Side chains at the interface of a nanobody and a DUF2249 domain-containing protein

The target is a DUF2249 domain-containing protein: MTPISLHVNDATVPFVTYTHDGIEYIEFDTSMCVPPEPMVNAMLALELLDAPHKKVVMMNHRSPVGLLAKIDGFYDIEVIELEGAKLKLIFSYKEGMSDNVDLSQKHCAG

The starting binder is a nanobody, numbered sequentially along its chain: EVQLLESGGGEVQPGGSLRLSCAASGFSITDAVMSWYRQAPGKQREWVSTIEFDGEPSYAESVKGRFTISRDNAKNTLYLQMSSLRAEDTAVYYCAAFVLNLRRLKLTPYWGQGTLVTVKP

Predicted structure:
């Protein structure tokens, strides 16, 4: 599918969206950005990652290892090394969060 | 309450050195991406250096090899060691903290008031 522009409030880079094999992708490239812009844009994108048919794709020049460690419990994260010291990170909706079977049991336990 | 208190600015001759400090309170600097920015008269604010959550530093090309960012987690303080200073380094230097709020999954920016560095012509 051809990517189309996606407006994201407070983003500092362009975002695009496209669908491939029933998965909605939200993609941005911060490889030319200075810190903390990669992480700011990533957190904005992740606010949109709210369903199992969505994924976020981030291109960057290094892995934000510290951030990933802090958010690992909320998303499944795949890191792919690309040529030229670039990275591709793919964030997925974490399995079990799409399971609505007993939402009253998932109420905040404190 | 989050506060960032900068110090260490001043006048220096070309080739000289200065060390900037930024004392943080109201959060742990290990929960933030800590950065230095600068703004010269008539110019837009520009990024200088960042230290990531894991302590990994990064630098603008214009300061690489001359500036060193560091932090002292026990003192909750961010530093910028500047050496081989040039006239183009003259600017107000700002400490910035991008504090991660895990409950909201959001980075919240906080800024210091700035400290002036003047490199004489």

All structures, and the effect of every sequence change, are inferred by computation rather than measured.

By the model's reckoning, the E52D+E56L variant binds about as well as the starting design. Both mutations lie in the binder's CDR2 loop. The shorter D52 keeps the salt bridge to target R62 but no longer packs against it, while position 56 only grazes that arginine as either glutamate or leucine. The starting design remains the running best.

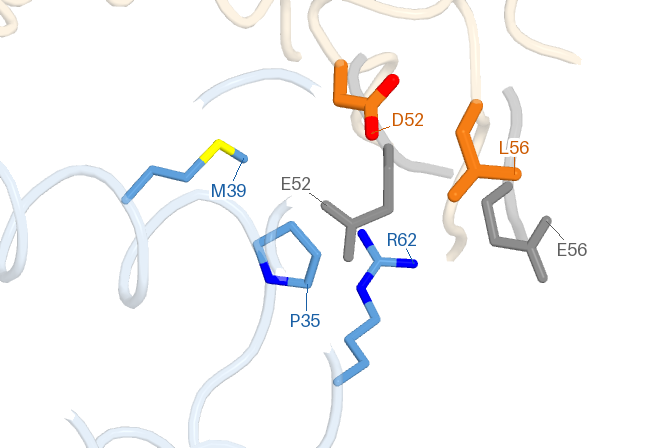
E52D+E56L, with the old side chains in gray, the new ones in orange, and target P35, M39 and R62 in blue. Dashes in these pictures mark polar contacts in a single prediction; only those that persist from model to model count as bonds in the text.

For E56Y, the predicted consequence for complex formation is a gain. Where glutamate hardly reached target R62, tyrosine packs against it, plausibly because an aromatic ring suits arginine's flat, charged end. Binder E52 and S58 also pick up target M39 and P35, respectively, although binder W47 loses its hydrogen bond to the target backbone. E56Y is carried forward.

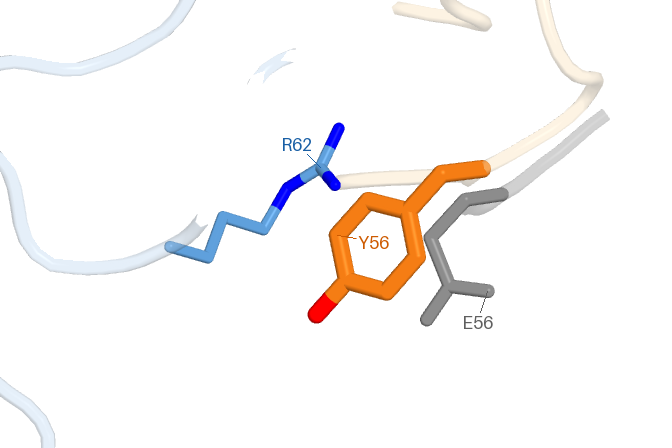
E56Y beside target R62.

The computed binding verdict on Y56V+L107M is steady. Valine gives up the contact with target R62, while in CDR3, M107 covers target M39, V40 and M43 just as leucine did. Framework residues W47 and T50 gain hydrogen bonds to the backbone of target P35. A loss at one site may offset a gain at the other, and neither mutation is kept.

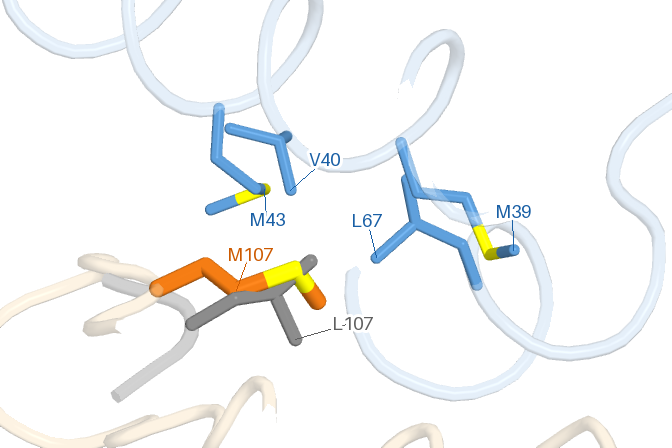
L107M among target M39, V40, M43 and L67.

If L102Y is introduced, binding is expected to stay about the same. In the running best, this CDR3 leucine rests on target F74, whereas tyrosine hydrogen-bonds to target K70. Exchanging a nonpolar contact for a polar one appears to be an even trade here, and L102 stays.

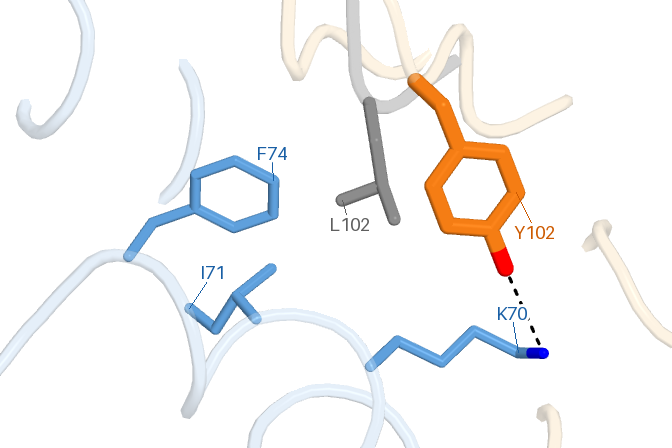
L102Y near target K70, I71 and F74.

The model rates E52D+S58Y about as good a binder as the running best. In CDR2, S58 touches only target P35, while tyrosine also reaches V34 and H61 and hydrogen-bonds to R62. D52 keeps its salt bridge but leaves target M39, and binder W47 stops packing on target P35. The wider reach brings no net benefit, so the pair is set aside.

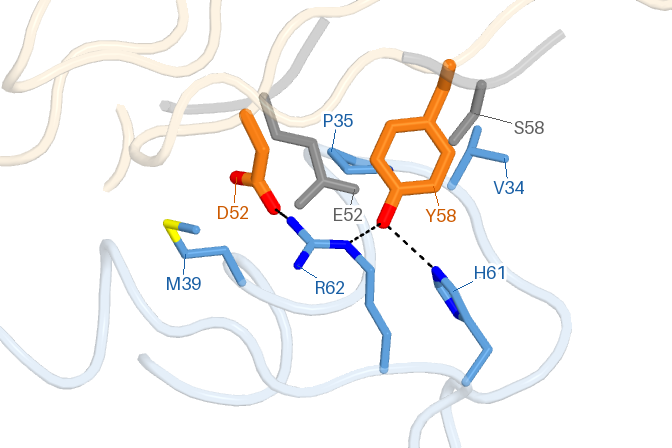
E52D+S58Y with target V34, P35, M39, H61 and R62.

Y56S+L105M makes no appreciable difference to predicted complex formation. Serine loses the ring's contact with target R62. In CDR3, L105 lies against target M43 and L46, whereas the flexible methionine reaches M43, I71, F74 and Y75. That hydrophobic packing may compensate for the missing tyrosine. The running best is unchanged.

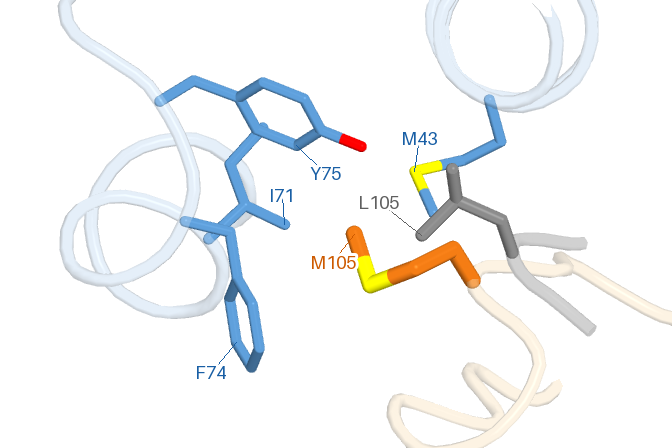
L105M with target M43, I71, F74 and Y75, the old binder laid onto the new pose.

For I29L+P57T, the predicted verdict is improved binding. Neither position 29 in CDR1 nor position 57 in CDR2 holds a lasting contact with the target, before or after, so the contacts do not explain the result. An effect on loop shape is possible, but it cannot be assigned to either mutation alone. Both join E56Y in the running best.

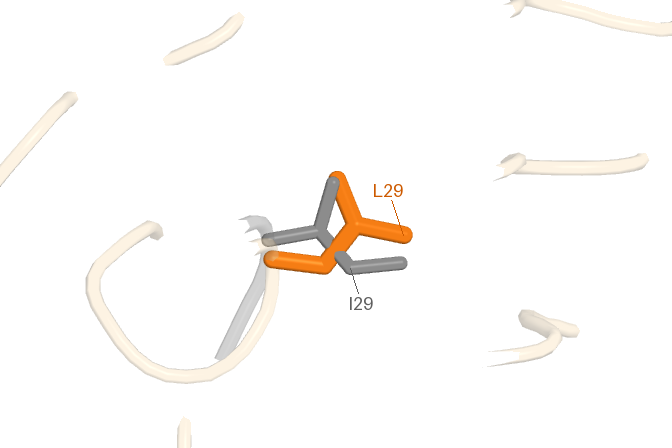
I29L, with the old binder laid onto the new pose and no target residue near enough to draw.

If Y56F+L100V is introduced, binding is expected to be severely impaired. Phenylalanine still packs on target R62. In CDR3, however, L100 lies against target M43 and K70, and the shorter valine only brushes M43. That lost reach seems the likelier cause, although the tyrosine hydroxyl disappears at the same time. Neither mutation is kept.

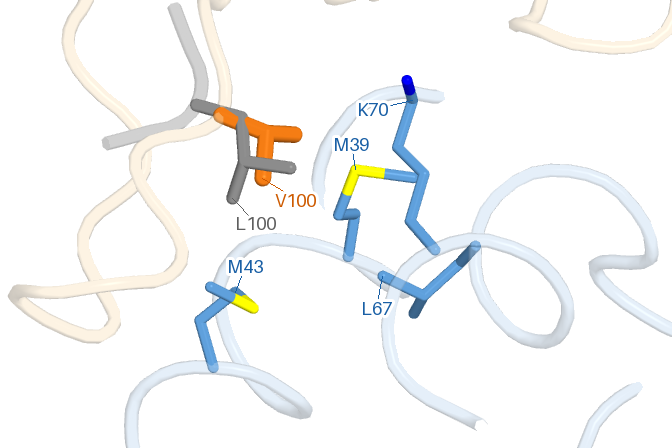
L100V facing target M39, M43, L67 and K70.

By the model's reckoning, L100W gives a weaker binder than the running best. Tryptophan retains target M43 and K70 and adds L67 and I71, but binder L105 loses its hold on M43. The bulky ring may crowd its neighbours in a space that leucine already fits, so touching more of the target need not help. L100 stays.

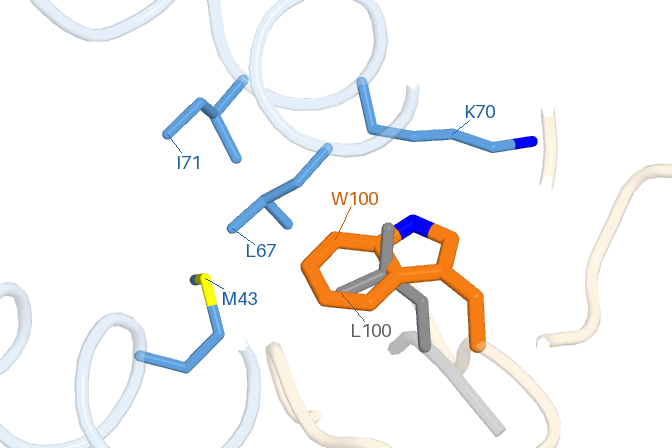
L100W among target M43, L67, K70 and I71.

The modelled consequence of R104D+K106Y is a loss in complex formation. Both basic CDR3 residues lie at the fringe of target E47, and binder K106 also skims target D10 and M43. Aspartate now puts a negative charge near E47, while tyrosine packs on target L44. A poorer charge match with this acidic area is a possible cause, and the pair is dropped.

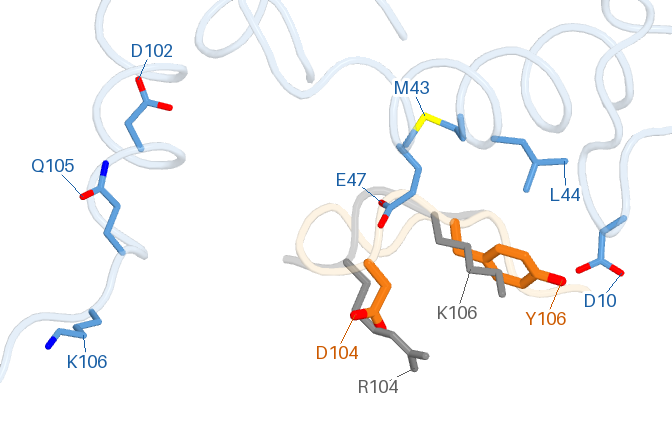
R104D+K106Y with nearby target residues, including D10, M43, L44 and E47.

The computed verdict on R104I+L107M is improved binding. Isoleucine gives up arginine's faint contact with target E47, and M107 keeps leucine's partners, target M39, V40 and M43. Around them, binder T50 gains a hydrogen bond to the backbone of target P35, binder F98 meets target V40, and binder L105 shifts from target M43 to F74. The benefit may come from this resettling, though neither mutation is tested alone. Both are carried forward.

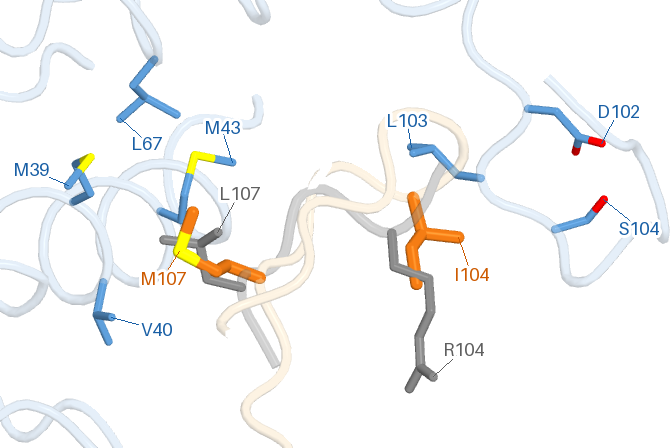
R104I+L107M with nearby target residues, including M39, V40, M43 and L67.

With T50I introduced, the prediction is a large impairment of binding. This threonine, at the start of CDR2, packs on target P35 and hydrogen-bonds to its backbone. Isoleucine packs on target P35 and P36 but has no hydroxyl to offer, and the hydrogen bond from binder W47 goes too. The site appears to need a small polar side chain, so T50 stays.

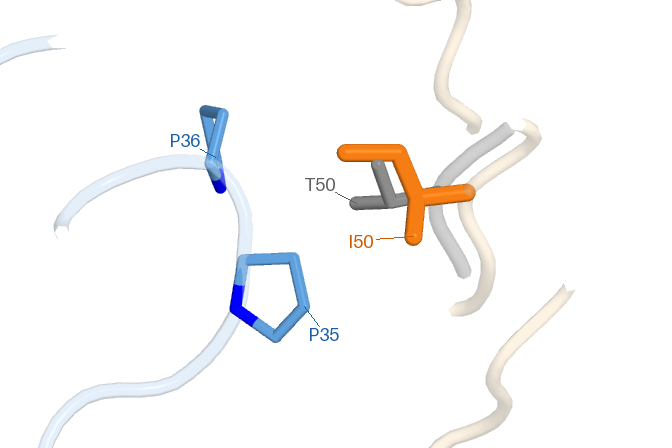
T50I beside target P35 and P36.

The model judges E52D+D54S a weaker binder than the running best. E52 packs on target M39 and forms a salt bridge with R62, but this time aspartate loses the bridge and scarcely reaches M39. Serine at 54 also loosens the contact with target G66. The missing bridge could explain why this variant fares worse than the earlier ones containing E52D. It is not kept.

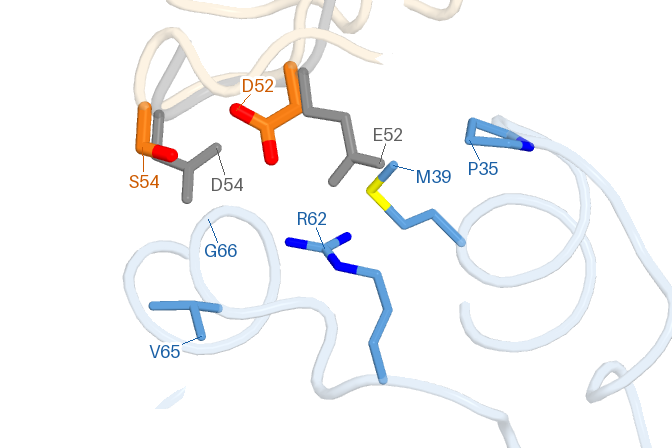
E52D+D54S with target P35, M39, R62, V65 and G66.

For F53N+D54Q, the predicted effect on complex formation is a heavy loss. The F53 ring in CDR2 lies across target M39, G66, L67 and K70. Asparagine retains only G66, adding a hydrogen bond to its backbone, while Q54 extends to target V65. Binder W47 and T50 also lose their hydrogen bonds to target P35. The new contacts probably cannot replace the aromatic packing, and the pair is discarded.

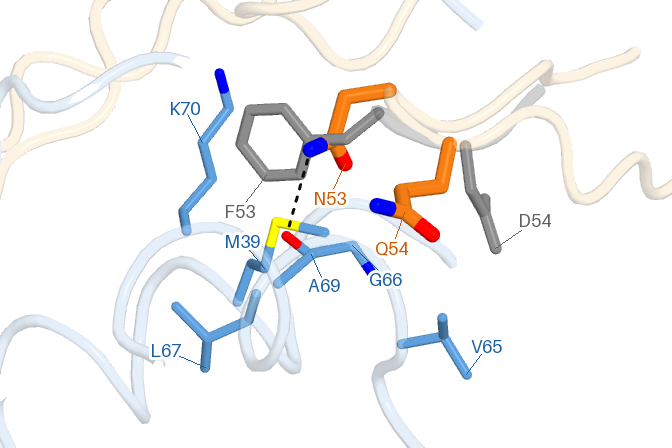
F53N+D54Q against target M39, V65, G66, L67, A69 and K70.

The modelled binding verdict on D31I+I104L is much worse. In CDR1, D31 forms a salt bridge with target K70, which the uncharged isoleucine hardly touches. L104 makes only a glancing contact with target E47, while binder L102 and L105 both come away from target F74. Losing the charge pair is a likely cause, though the shift in CDR3 may contribute. The running best stands.

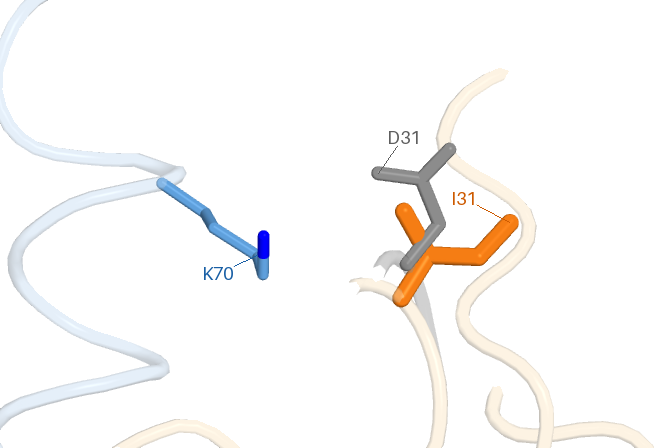
D31I next to target K70.

If L100N+R103Y is introduced, binding is expected to suffer badly. In the running best, L100 packs on target M43 and K70, and its CDR3 neighbour R103 rests on target K106. The variant cannot be placed reliably on the target, so its contacts are unknown. A polar residue at 100 may suit that nonpolar site poorly, but R103Y could also be responsible. Neither is kept.

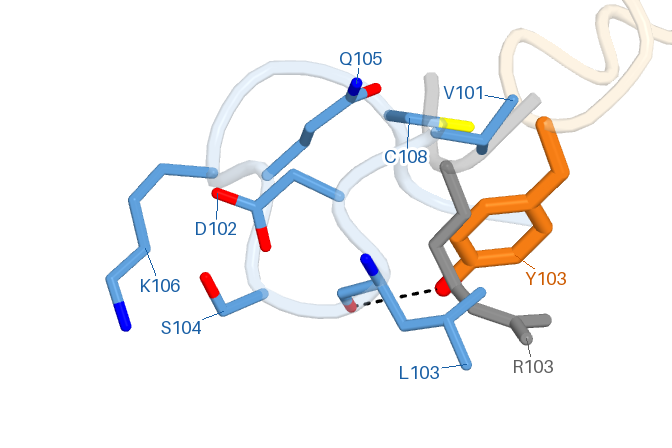
R103Y with target residues V101 to K106 and C108.

By the model's reckoning, S58T binds about as well as the running best. Serine and threonine both rest against target P35, although with threonine present, binder W47 no longer packs there. The extra methyl group seems to fit without adding anything, and S58 stays.

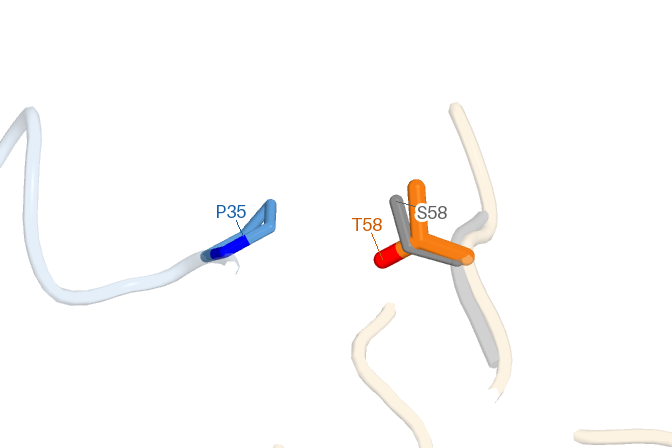
S58T beside target P35.

D54H+L102T leaves predicted complex formation essentially unchanged. Histidine keeps aspartate's contact with target G66 and adds V65. Threonine gives up leucine's packing on target F74, only skimming it and K70. Either both positions are tolerant or the effects cancel, and the pair is not carried forward.

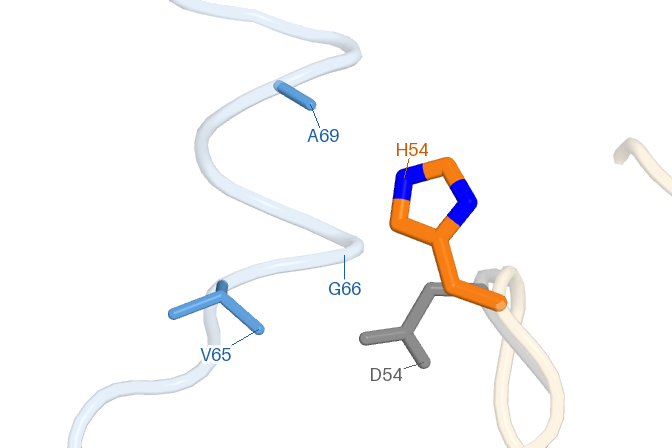
D54H near target V65, G66 and A69.

The computed binding verdict on T30V is steady. This CDR1 position hydrogen-bonds to target K70 through its own backbone, and valine does the same, which probably explains why the side-chain hydroxyl is dispensable. T30 is retained.

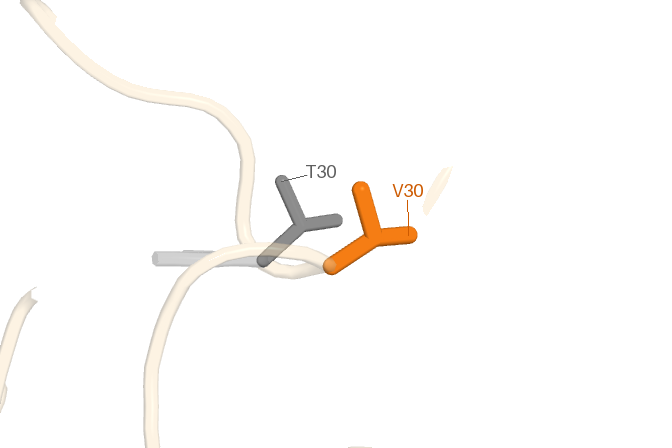
T30V, with no target residue near enough to draw.

The best design overall carries I29L+E56Y+P57T+R104I+L107M. Its interface is modelled with confidence, and it is predicted to bind far better than the starting design.

Its sequence is: EVQLLESGGGEVQPGGSLRLSCAASGFSLTDAVMSWYRQAPGKQREWVSTIEFDGYTSYAESVKGRFTISRDNAKNTLYLQMSSLRAEDTAVYYCAAFVLNLRILKMTPYWGQGTLVTVKP

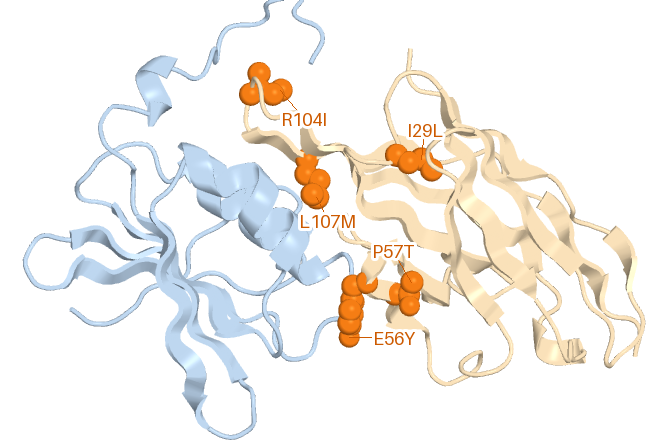
The whole final complex, with the target in pale blue, the binder in pale orange, and the side chains that differ from the start as orange spheres.

The predictions favor a binder that covers the target's helical, largely nonpolar surface with hydrophobic side chains of fitting size. That means an aromatic ring at binder position 53 over target M39 and L67, leucine at 100 against target M43 and K70, and leucine or methionine at 105 and 107 to cover the target from V40 and M43 across to F74 and Y75.

Around that core, they favor specific polar partners: binder D31 for target K70, binder E52 for target R62, and binder T50 and W47 for the backbone of target P35. Tyrosine at 56, lying on target R62, improves on glutamate, although variants that pair its loss with a CDR3 methionine hold level. I29L+P57T and R104I+L107M are supported only as pairs, and binder positions 30, 54, 58 and 102 accept some substitution.

The clearest things to avoid are isoleucine at 50 and tryptophan at 100, each of which lowers predicted binding on its own. With less certainty about the individual mutations, the paired variants also argue against a smaller or polar residue at 100, removing the ring at 53, breaking either salt bridge, and making CDR3 more negative near target E47.